# Designing a nanobody against a Desulfovibrio monooxygenase, one step at a time

The target is an antibiotic biosynthesis monooxygenase from Desulfovibrio, possibly a single domain of the full protein.

Target sequence: MTSHVRVTAVLIALPGKSDAVKAAIETVVPHTRKEEGCIQYDPHRCTTDSNKFLFFEEWVSQDHLDAHLHQPHLLAFREKVSGLLAHAPEVLVWKPL

Starting nanobody, with residues counted straight along the chain: QVQLVESGGGSVQAGGSLRLSCVASGDTSSIQVMGWFRQAPGKEREGVAALYTRSGRTYYADSVKGRFTVSLDNAKNTVYLQMNSLKPEDTALYYCAAASNLWAFIFRPDEYDYWGQGTQVTVSA

Backbone model:
């Protein structure tokens, strides 16, 4: 019985920083997709606000998600974007209805 | 709305053990990460151990790996820090902290929303 974990993460770039955020996302995505338990890791850019980005994520388990949050490539990503974002990302975990 | 209360500090000789406890109360269902931090006199507060509350996954600072163990008792809303093979350099005021945001860098104090008042650990040579 598989209890997959679904995540949304919203990042909002500071004015003039959205291309740098996009570049950082493009760098981290292939590393994240290689992680054990990564089922989906898909970044998106908002069509009505080019500073807003959204990740749709799916992980095999909560443990896999928590391990992802401490991976070197994600920590490096967080450092790279720390001065580029308007505030801390919104990260929510969801259950299917 | 979360309150954290530490206990279990004290004085021990080098090589000894202590077990710290941190009881969480209030809106504890919002807590995603529990961490232990310490601050020695004249030094900055540093991360010691952290635990993701939903999975139980744990992480440790290099200086305490193999000696300290963090664990959670969900029924009691209590996180523990088992400290073995204590050294004089482990002497510090130990703090329990909690974060509600999974984005938190688990060893950065400014990423934690709630803090206990601390419990003193003193290790004599």
């Amino acid at each position: 019985m598989t209890s997959h974990v679904r995540v949304t993460a919203v990042l909002i770039a500071l004015p003039g920083k959205s291309d740098a955020v996009k570049a950082a996302i493009e760098t981290v995505v292939p590393h994240t997709r290689k992680e054990e338990g990564c089922i989906q890791y898909d970044p998106h850019r908002c069509t009505t606000d080019s500073n807003k980005f959204l990740f749709f994520e799916e992980w095999v388990s909560q443990d896999h998600l928590d391990a992802h949050l401490h991976q070197p490539h994600l920590l490096a990503f967080r450092e790279k974007v720390s001065g580029l974002l308007a505030h801390a990302p919104e990260v929510l975990v969801w259950k299917p209805l | 709305q979360v309150q954290l209360v530490e206990s279990g500090g004290g004085s021990v000789q080098a090589g000894g053990s202590l077990r710290l406890s941190c009881v969480a109360s209030g809106d504890t269902s919002s807590i995603q990460v529990m961490g232990w931090f310490r601050q020695a006199p004249g030094k900055e507060r540093e991360g010691v151990a952290a635990l993701y509350t939903r999975s139980g996954r744990t992480y440790y600072a290099d200086s305490v790996k193999g000696r300290f163990t963090v664990s959670l008792d969900n029924a009691k809303n209590t996180v523990y820090l088992q400290m073995n093979s204590l050294k004089p350099e482990d002497t510090a005021l130990y703090y329990c902290a909690a974060a509600s945001n999974l984005w938190a860098f688990i060893f950065r104090p400014d990423e934690y929303d709630y803090w206990g008042q601390g419990t003193q650990v003193t290790v004599s040579a």

Every structure and every binding effect described here comes from computation; none was measured in a laboratory.

## 1. V33I

Problem: Residue 33 of the binder sits in CDR1. The mutation V33I keeps it greasy and uncharged but makes it slightly larger. Can so small a change matter to the complex?

Solution: V33I is predicted to stabilize the complex by a large margin, so it is carried forward and the design with I33 becomes the reference. Neither V33 nor I33 has a steady contact with the target, so any benefit is indirect. Elsewhere, the binder's E111 gains a salt bridge with the target's R78, a favorable pairing of opposite charges. There are costs too: the binder's R108 now lies near R78, positive beside positive, and Y52 loses its packing on the target's L69. The contacts do not settle why the gain is so large.

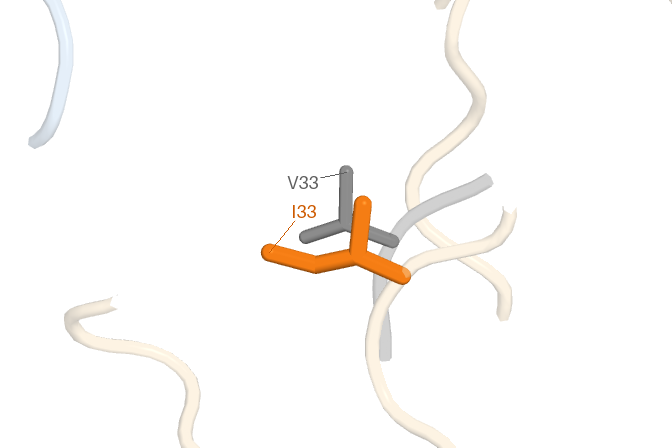
Close-up of V33I, with the old side chain in gray and the new one in orange; no target residue (these would be blue) is close enough to be drawn. In every panel, a dashed line is a polar contact in that particular model; the text counts only contacts that most of the models share.

## 2. S55Y + F105I

Problem: Two loops change at once. S55Y puts a large aromatic ring in CDR2 where a small polar side chain was, while F105I replaces an aromatic ring in CDR3 with a branched aliphatic chain. Does the interface accept both?

Solution: Computed binding goes down sharply, and the reference stays as it was. In the reference, S55 packs on Q62 and D63 of a target helix and hydrogen-bonds to D66, while F105 packs on the target's H70 and L75. With both mutations, the model no longer settles on a reliable placement of the binder. Tyrosine may simply be too bulky for the place serine occupies, but the two changes came together and the blame cannot be divided.

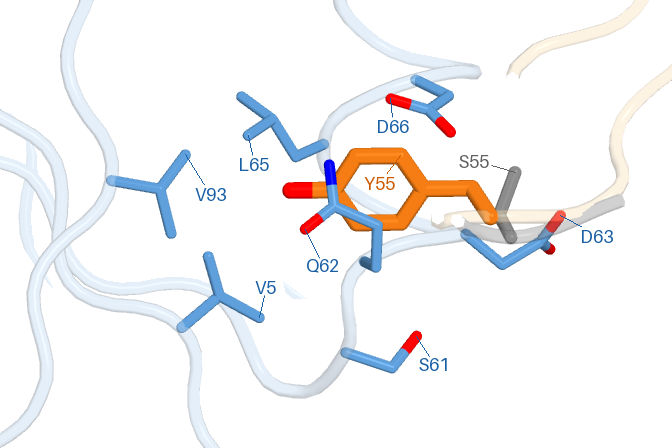
Close-up of S55Y, laid onto the earlier design's pose, with target residues including Q62, D63 and D66.

## 3. R54S + R108Y

Problem: Both mutations remove a positive charge. R54S shortens a CDR2 side chain to a small polar one, and R108Y gives CDR3 an aromatic ring in place of an arginine. Are those charges useful?

Solution: This pair is predicted to destabilize the complex strongly, and the reference is unchanged. R54 had been packing on the target's Q62, and R108 had been sitting near R78, a neighbor of the same charge. Relieving that repulsion might have been expected to help, yet the mutant has no dependable predicted pose. One possible reason is that serine is too short to replace the reach of R54, though the pair does not show which mutation does the harm.

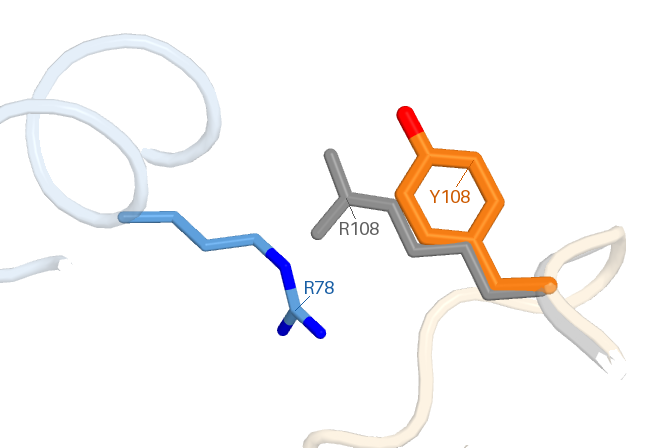
Close-up of R108Y, laid onto the earlier design's pose, with the target's R78.

## 4. Q32R

Problem: Q32 is a neutral polar residue in CDR1, next to the I33 already carried in the reference. Q32R makes it longer and positively charged. What does an added charge do here?

Solution: Computed binding goes down, though less severely than in the two previous steps, and Q32 stays in the reference. Neither the glutamine nor the arginine makes a steady contact with the target. The binder's Y52 even regains its packing on L69, which on its own looks favorable. The contacts therefore do not explain the loss.

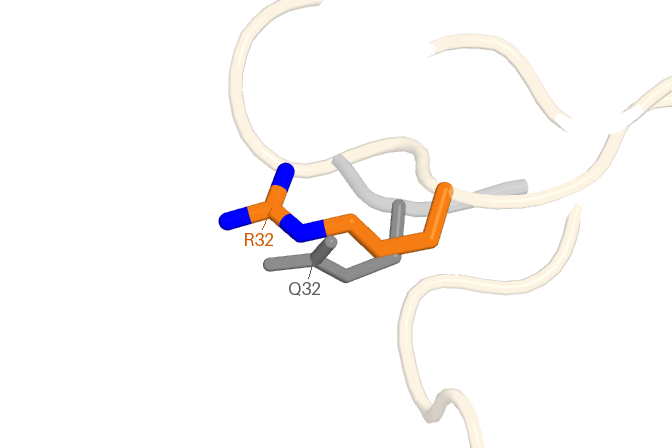
Close-up of Q32R; no target residue is close enough to be drawn.

## 5. R57K + F105E

Problem: R57K is a conservative swap in CDR2, one positive side chain for another. F105E is drastic, placing a negative charge in CDR3 where there was an aromatic ring. How does the complex respond to the two together?

Solution: The complex is predicted to be much less stable, so neither mutation is kept. R57 forms a salt bridge with the target's D63 and packs on D66 and A67, all on one helix; F105 packs on H70 and L75. After the change, no trustworthy arrangement emerges. A charged glutamate is a poor substitute for a greasy ring packed on L75, which may account for part of the loss, but the effect of R57K cannot be separated from it.

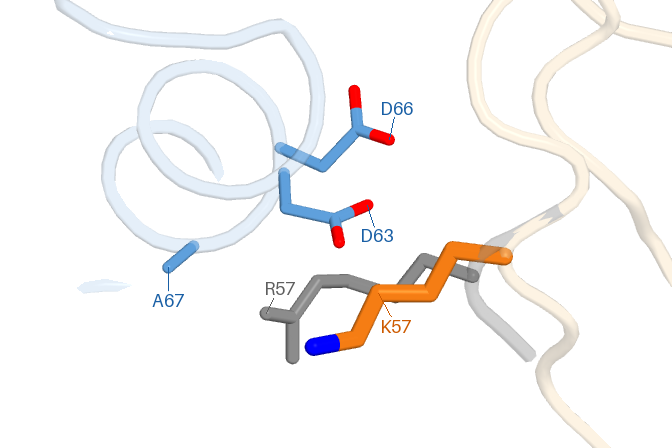
Close-up of R57K with the target's D63, D66 and A67.

## 6. L102R + W103Q

Problem: L102 and W103 are neighboring hydrophobic residues in CDR3. L102R introduces a positive charge, and W103Q trades a large aromatic ring for a smaller polar chain. Can this stretch of the loop turn polar?

Solution: Predicted binding falls steeply, and the reference keeps both original residues. L102 packs on the target's L65, L69 and V91. W103 packs on F77, R78 and P89, and its backbone hydrogen-bonds to R78. The double mutant has no convincing pose. The likely reason is polarity: both new side chains are ill suited to the largely hydrophobic surroundings of the old ones. Which substitution costs more remains unknown.

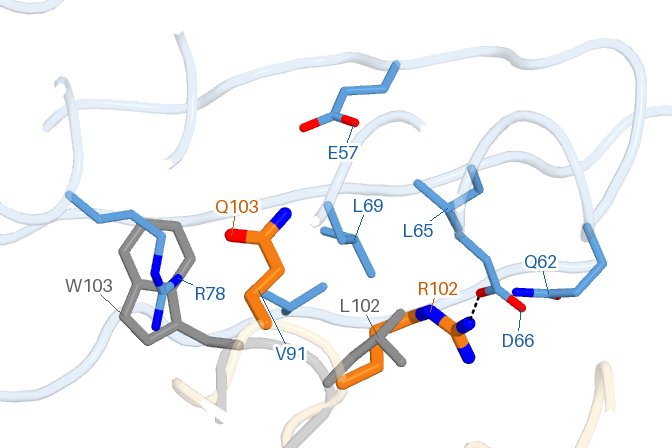
Close-up of L102R and W103Q with target residues including L65, L69, R78 and V91.

## 7. Y52S

Problem: Y52 is an aromatic residue in CDR2. Y52S keeps a hydroxyl group but removes the ring. Is the ring needed?

Solution: Y52S is predicted to destabilize the complex strongly, and the reference retains tyrosine. Y52 packs on the target's D66 and H70 and also hydrogen-bonds to H70. With serine, the predicted placement becomes unreliable. Because this mutation was made alone, the loss belongs to it, and the inference is that serine is too small to replace the tyrosine's packing.

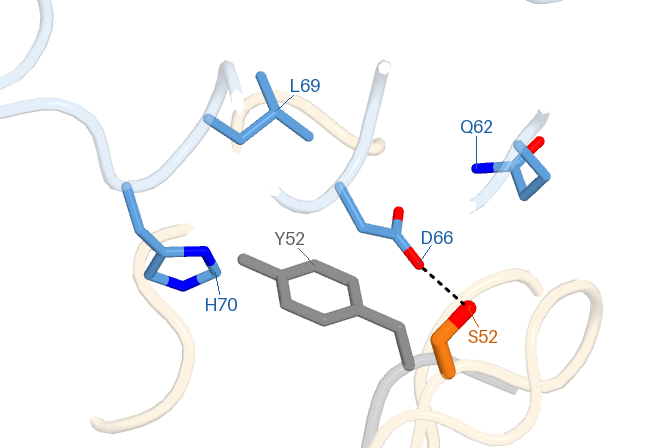
Close-up of Y52S with the target's Q62, D66, L69 and H70.

## 8. I106L + E111D

Problem: Here are two gentle changes in CDR3. I106L rearranges a hydrophobic side chain without changing its size much, and E111D shortens an acidic one while keeping its charge. Does fine adjustment make a difference?

Solution: Computed binding goes up, and both mutations enter the reference. L106 packs on the target's H70 just as I106 did. D111 loses the salt bridge that E111 made with R78, but R108 no longer lies close to that same positive residue. Elsewhere, Y52 packs on L69, S55 packs on D66 and W103 packs on V81. This added packing may outweigh the lost salt bridge, though the pair does not reveal which mutation brings the benefit.

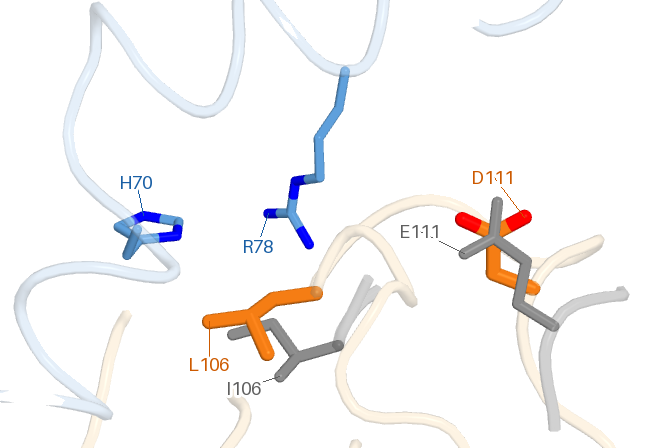
Close-up of I106L and E111D with the target's H70 and R78.

## 9. Y52I + R57K

Problem: Both mutations fall in CDR2. Y52I exchanges an aromatic ring for an aliphatic chain, and R57K again swaps arginine for lysine. Are hydrophobicity at 52 and positive charge at 57 sufficient?

Solution: The predicted effect is a large loss, and the reference is untouched. Y52 packs on the target's D66 and L69; R57 pairs with D63 and packs on D66 and A67. The double mutant yields no pose worth trusting. General character is preserved at both positions, so the specific side chains may matter, but this pair cannot say whether one or both do.

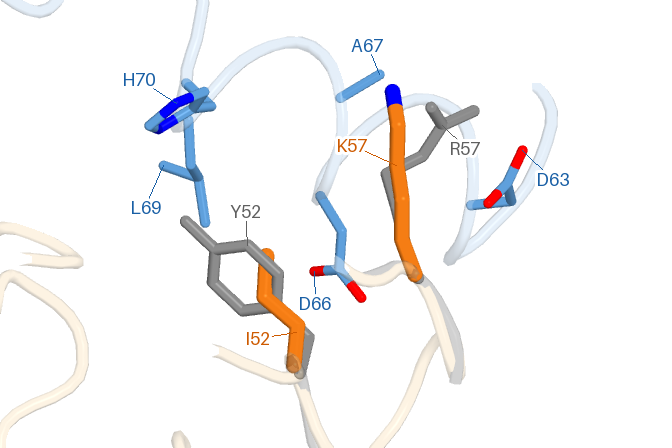
Close-up of Y52I and R57K, laid onto the earlier design's pose, with target residues including D63, D66, L69 and H70.

## 10. Y59W

Problem: Y59, also in CDR2, is already aromatic. Y59W offers a larger ring system and gives up the tyrosine hydroxyl. Is more aromatic surface better?

Solution: No: computed binding goes down sharply, and Y59 remains in the reference. The tyrosine packs on the target's H70, and with tryptophan the model finds no secure pose. This is a single mutation, so the effect is its own. Tryptophan's extra bulk is a plausible cause, since aromaticity is kept.

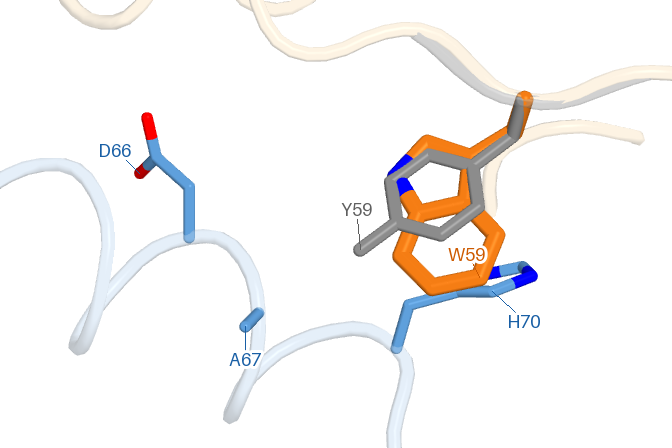
Close-up of Y59W, laid onto the earlier design's pose, with the target's D66, A67 and H70.

## 11. Y52L + S55R

Problem: Y52L tries another aliphatic residue in place of the ring, while S55R adds a long, positively charged side chain three positions along. Could a charge at 55 suit a helix that carries D63 and D66?

Solution: The combination is predicted to weaken binding greatly, and the reference stands. Y52 had packed on D66 and L69; S55 had packed on Q62, D63 and D66, with a hydrogen bond to D66. No reliable pose replaces these contacts. Opposite charge alone evidently does not rescue the pair, perhaps because arginine is much larger than serine, but the two effects remain entangled.

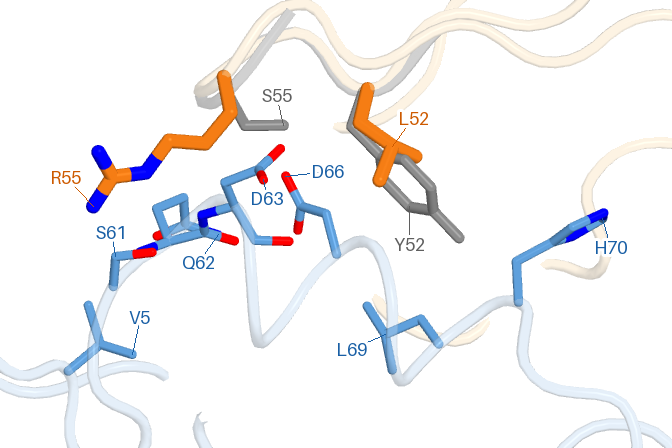
Close-up of Y52L and S55R, laid onto the earlier design's pose, with target residues including Q62, D63, D66 and L69.

## 12. S29F + Q32R

Problem: Q32R returns, now in the updated reference and accompanied by S29F, which puts an aromatic ring in CDR1 where there was a small polar side chain. Does the new setting change the result?

Solution: It does: the pair is predicted to stabilize the complex, and both mutations join the reference. F29 has no steady contact with the target, and R32 comes only marginally near V93, on a strand. Those contacts are too slight to explain the gain. Q32R alone was unfavorable in an earlier reference, so S29F may be helping, but the other differences between the two backgrounds could also contribute.

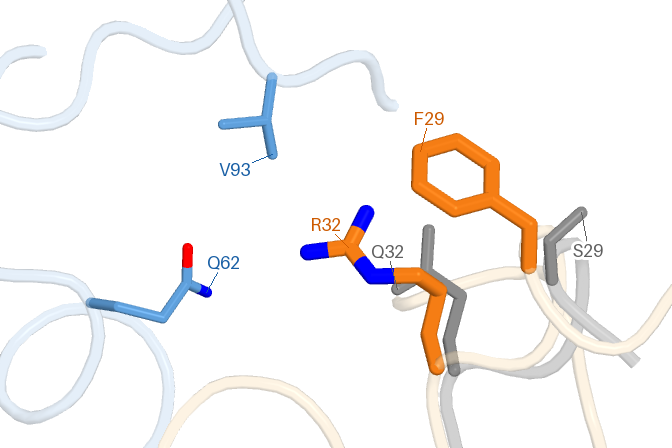
Close-up of S29F and Q32R with the target's Q62 and V93.

## 13. S55N + L102D

Problem: S55N makes a modest polar-for-polar change in CDR2. L102D puts a negative charge on a hydrophobic CDR3 position. Can the binder adapt?

Solution: The binder shifts its pose, but predicted binding drops heavily and the reference is kept. N55 hydrogen-bonds to the target's H70 instead of D66, and R54 gains a salt bridge with D66. In exchange, R57 loses its salt bridge with D63, and L102's packing on L69 and V91 disappears. D102 now sits near D66, negative beside negative, which probably contributes to the loss. How much S55N adds is unclear.

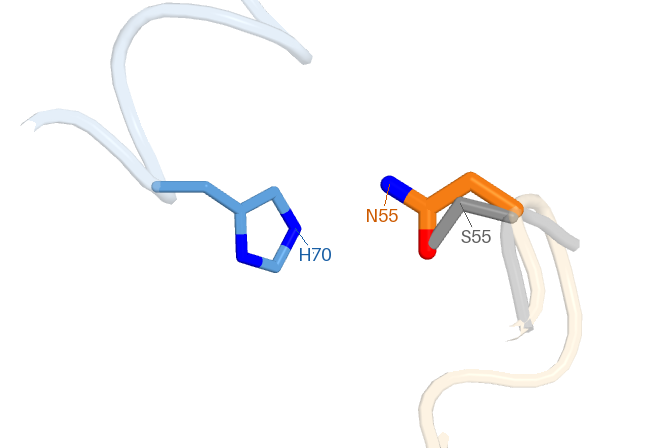
Close-up of S55N, with the old binder laid onto the new pose, and the target's H70.

## 14. F105W + L106F

Problem: Both mutations enlarge hydrophobic residues in CDR3: F105W extends an aromatic ring, and L106F turns an aliphatic chain into one. Does this part of the interface have room?

Solution: Apparently not, since computed binding goes down by a wide margin and the reference keeps F105 and L106. F105 packs on the target's L75, R78 and E79, and L106 packs on H70. The enlarged pair has no well-supported pose. Excess bulk is a reasonable explanation, though either residue could be responsible.

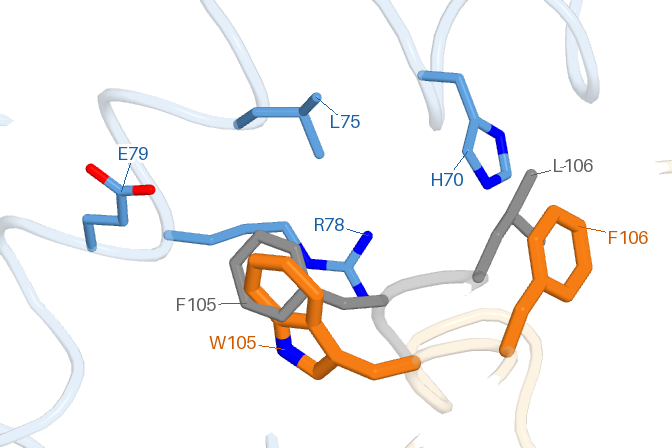
Close-up of F105W and L106F with the target's H70, L75, R78 and E79.

## 15. Y52K + F105Y

Problem: Y52K replaces a CDR2 ring with a flexible, positively charged chain. F105Y keeps the CDR3 ring and adds a hydroxyl group. Is either new feature welcome?

Solution: Together they are predicted to destabilize the complex strongly, so the reference does not change. Y52's packing on the target's D66 and L69 and F105's packing on L75, R78 and E79 are no longer confidently predicted. Lysine could in principle attract D66, but it lacks the aromatic ring, which may matter more. The contribution of F105Y cannot be isolated.

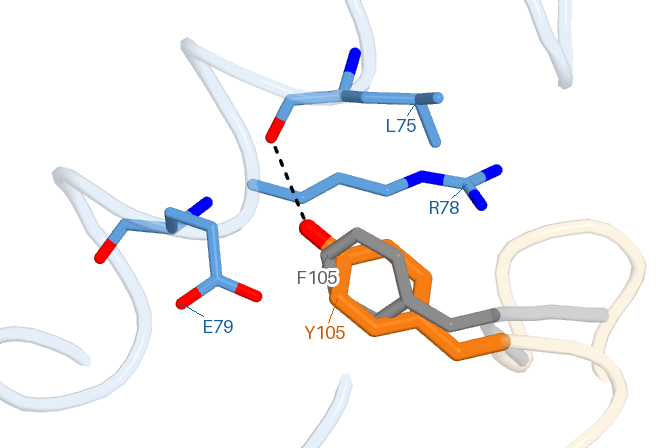
Close-up of F105Y with the target's L75, R78 and E79.

## 16. Y52I + S55N

Problem: Y52I and S55N have each appeared before with other partners. Here they meet in CDR2, one removing a ring and the other slightly enlarging a polar side chain. How does the pairing fare?

Solution: Predicted binding again falls far below the reference, which is retained. Y52 packs on D66 and L69, while S55 packs on Q62, D63 and D66 and hydrogen-bonds to D66. The mutant has no dependable pose in which to trace replacements. Loss of the aromatic ring is a likely contributor, but the share due to S55N is unresolved.

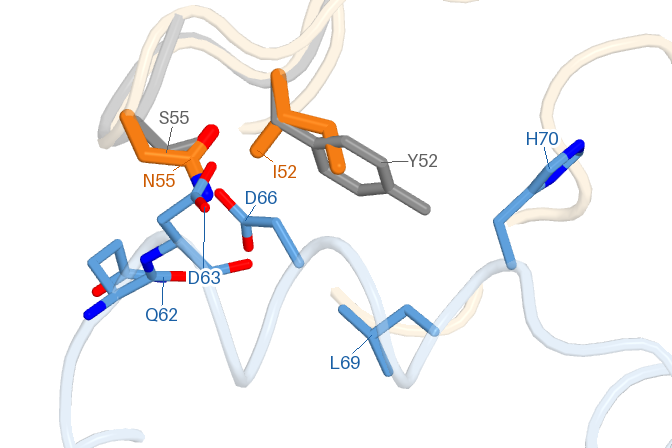
Close-up of Y52I and S55N, laid onto the earlier design's pose, with target residues including Q62, D63, D66 and L69.

## The resulting design

The best design carries V33I, I106L, E111D, S29F and Q32R. Its predicted binding is far better than the starting nanobody's, and its modelled interface has moderate confidence.

Final nanobody sequence: QVQLVESGGGSVQAGGSLRLSCVASGDTFSIRIMGWFRQAPGKEREGVAALYTRSGRTYYADSVKGRFTVSLDNAKNTVYLQMNSLKPEDTALYYCAAASNLWAFLFRPDDYDYWGQGTQVTVSA

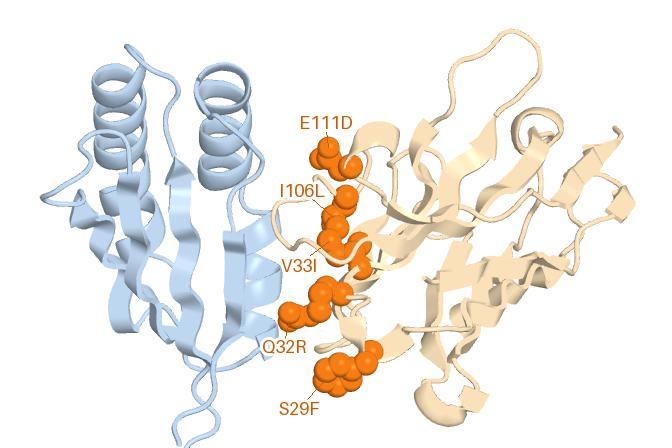
The whole final complex, with the target in pale blue, the binder in pale orange and the side chains that differ from the start as orange spheres.

## What this target wants from a binder

The predictions favor a CDR2 that fits closely against the target helix containing Q62, D63, D66, L69 and H70. Tyrosine is the best choice tried at 52 and 59: Y52S and Y59W each fail alone, and isoleucine, leucine and lysine at 52 fail in combinations. Small, polar serine suits 55, where tyrosine, arginine and asparagine all appear in losing pairs. Arginine at 57 matches the acidic D63, and lysine never succeeds there, though it was not tested alone. R54 also looks worth keeping, on thinner evidence.

CDR3 calls for hydrophobic side chains at 102 and 103, against target residues such as L69, F77, P89 and V91. Charged replacements at 102 and a polar one at 103 are best avoided. Phenylalanine is favored at 105 over every alternative tried, always in pairs, and leucine works at 106. R108 forms a salt bridge with the target's E79 in the final model, but its value was never isolated. The salt bridge from E111 to R78 seems dispensable, at least alongside I106L.

CDR1 offers a subtler lesson. V33I, and S29F with Q32R, improve the prediction with little or no direct contact, so residues beside an interface deserve testing too, in the background where they will be used.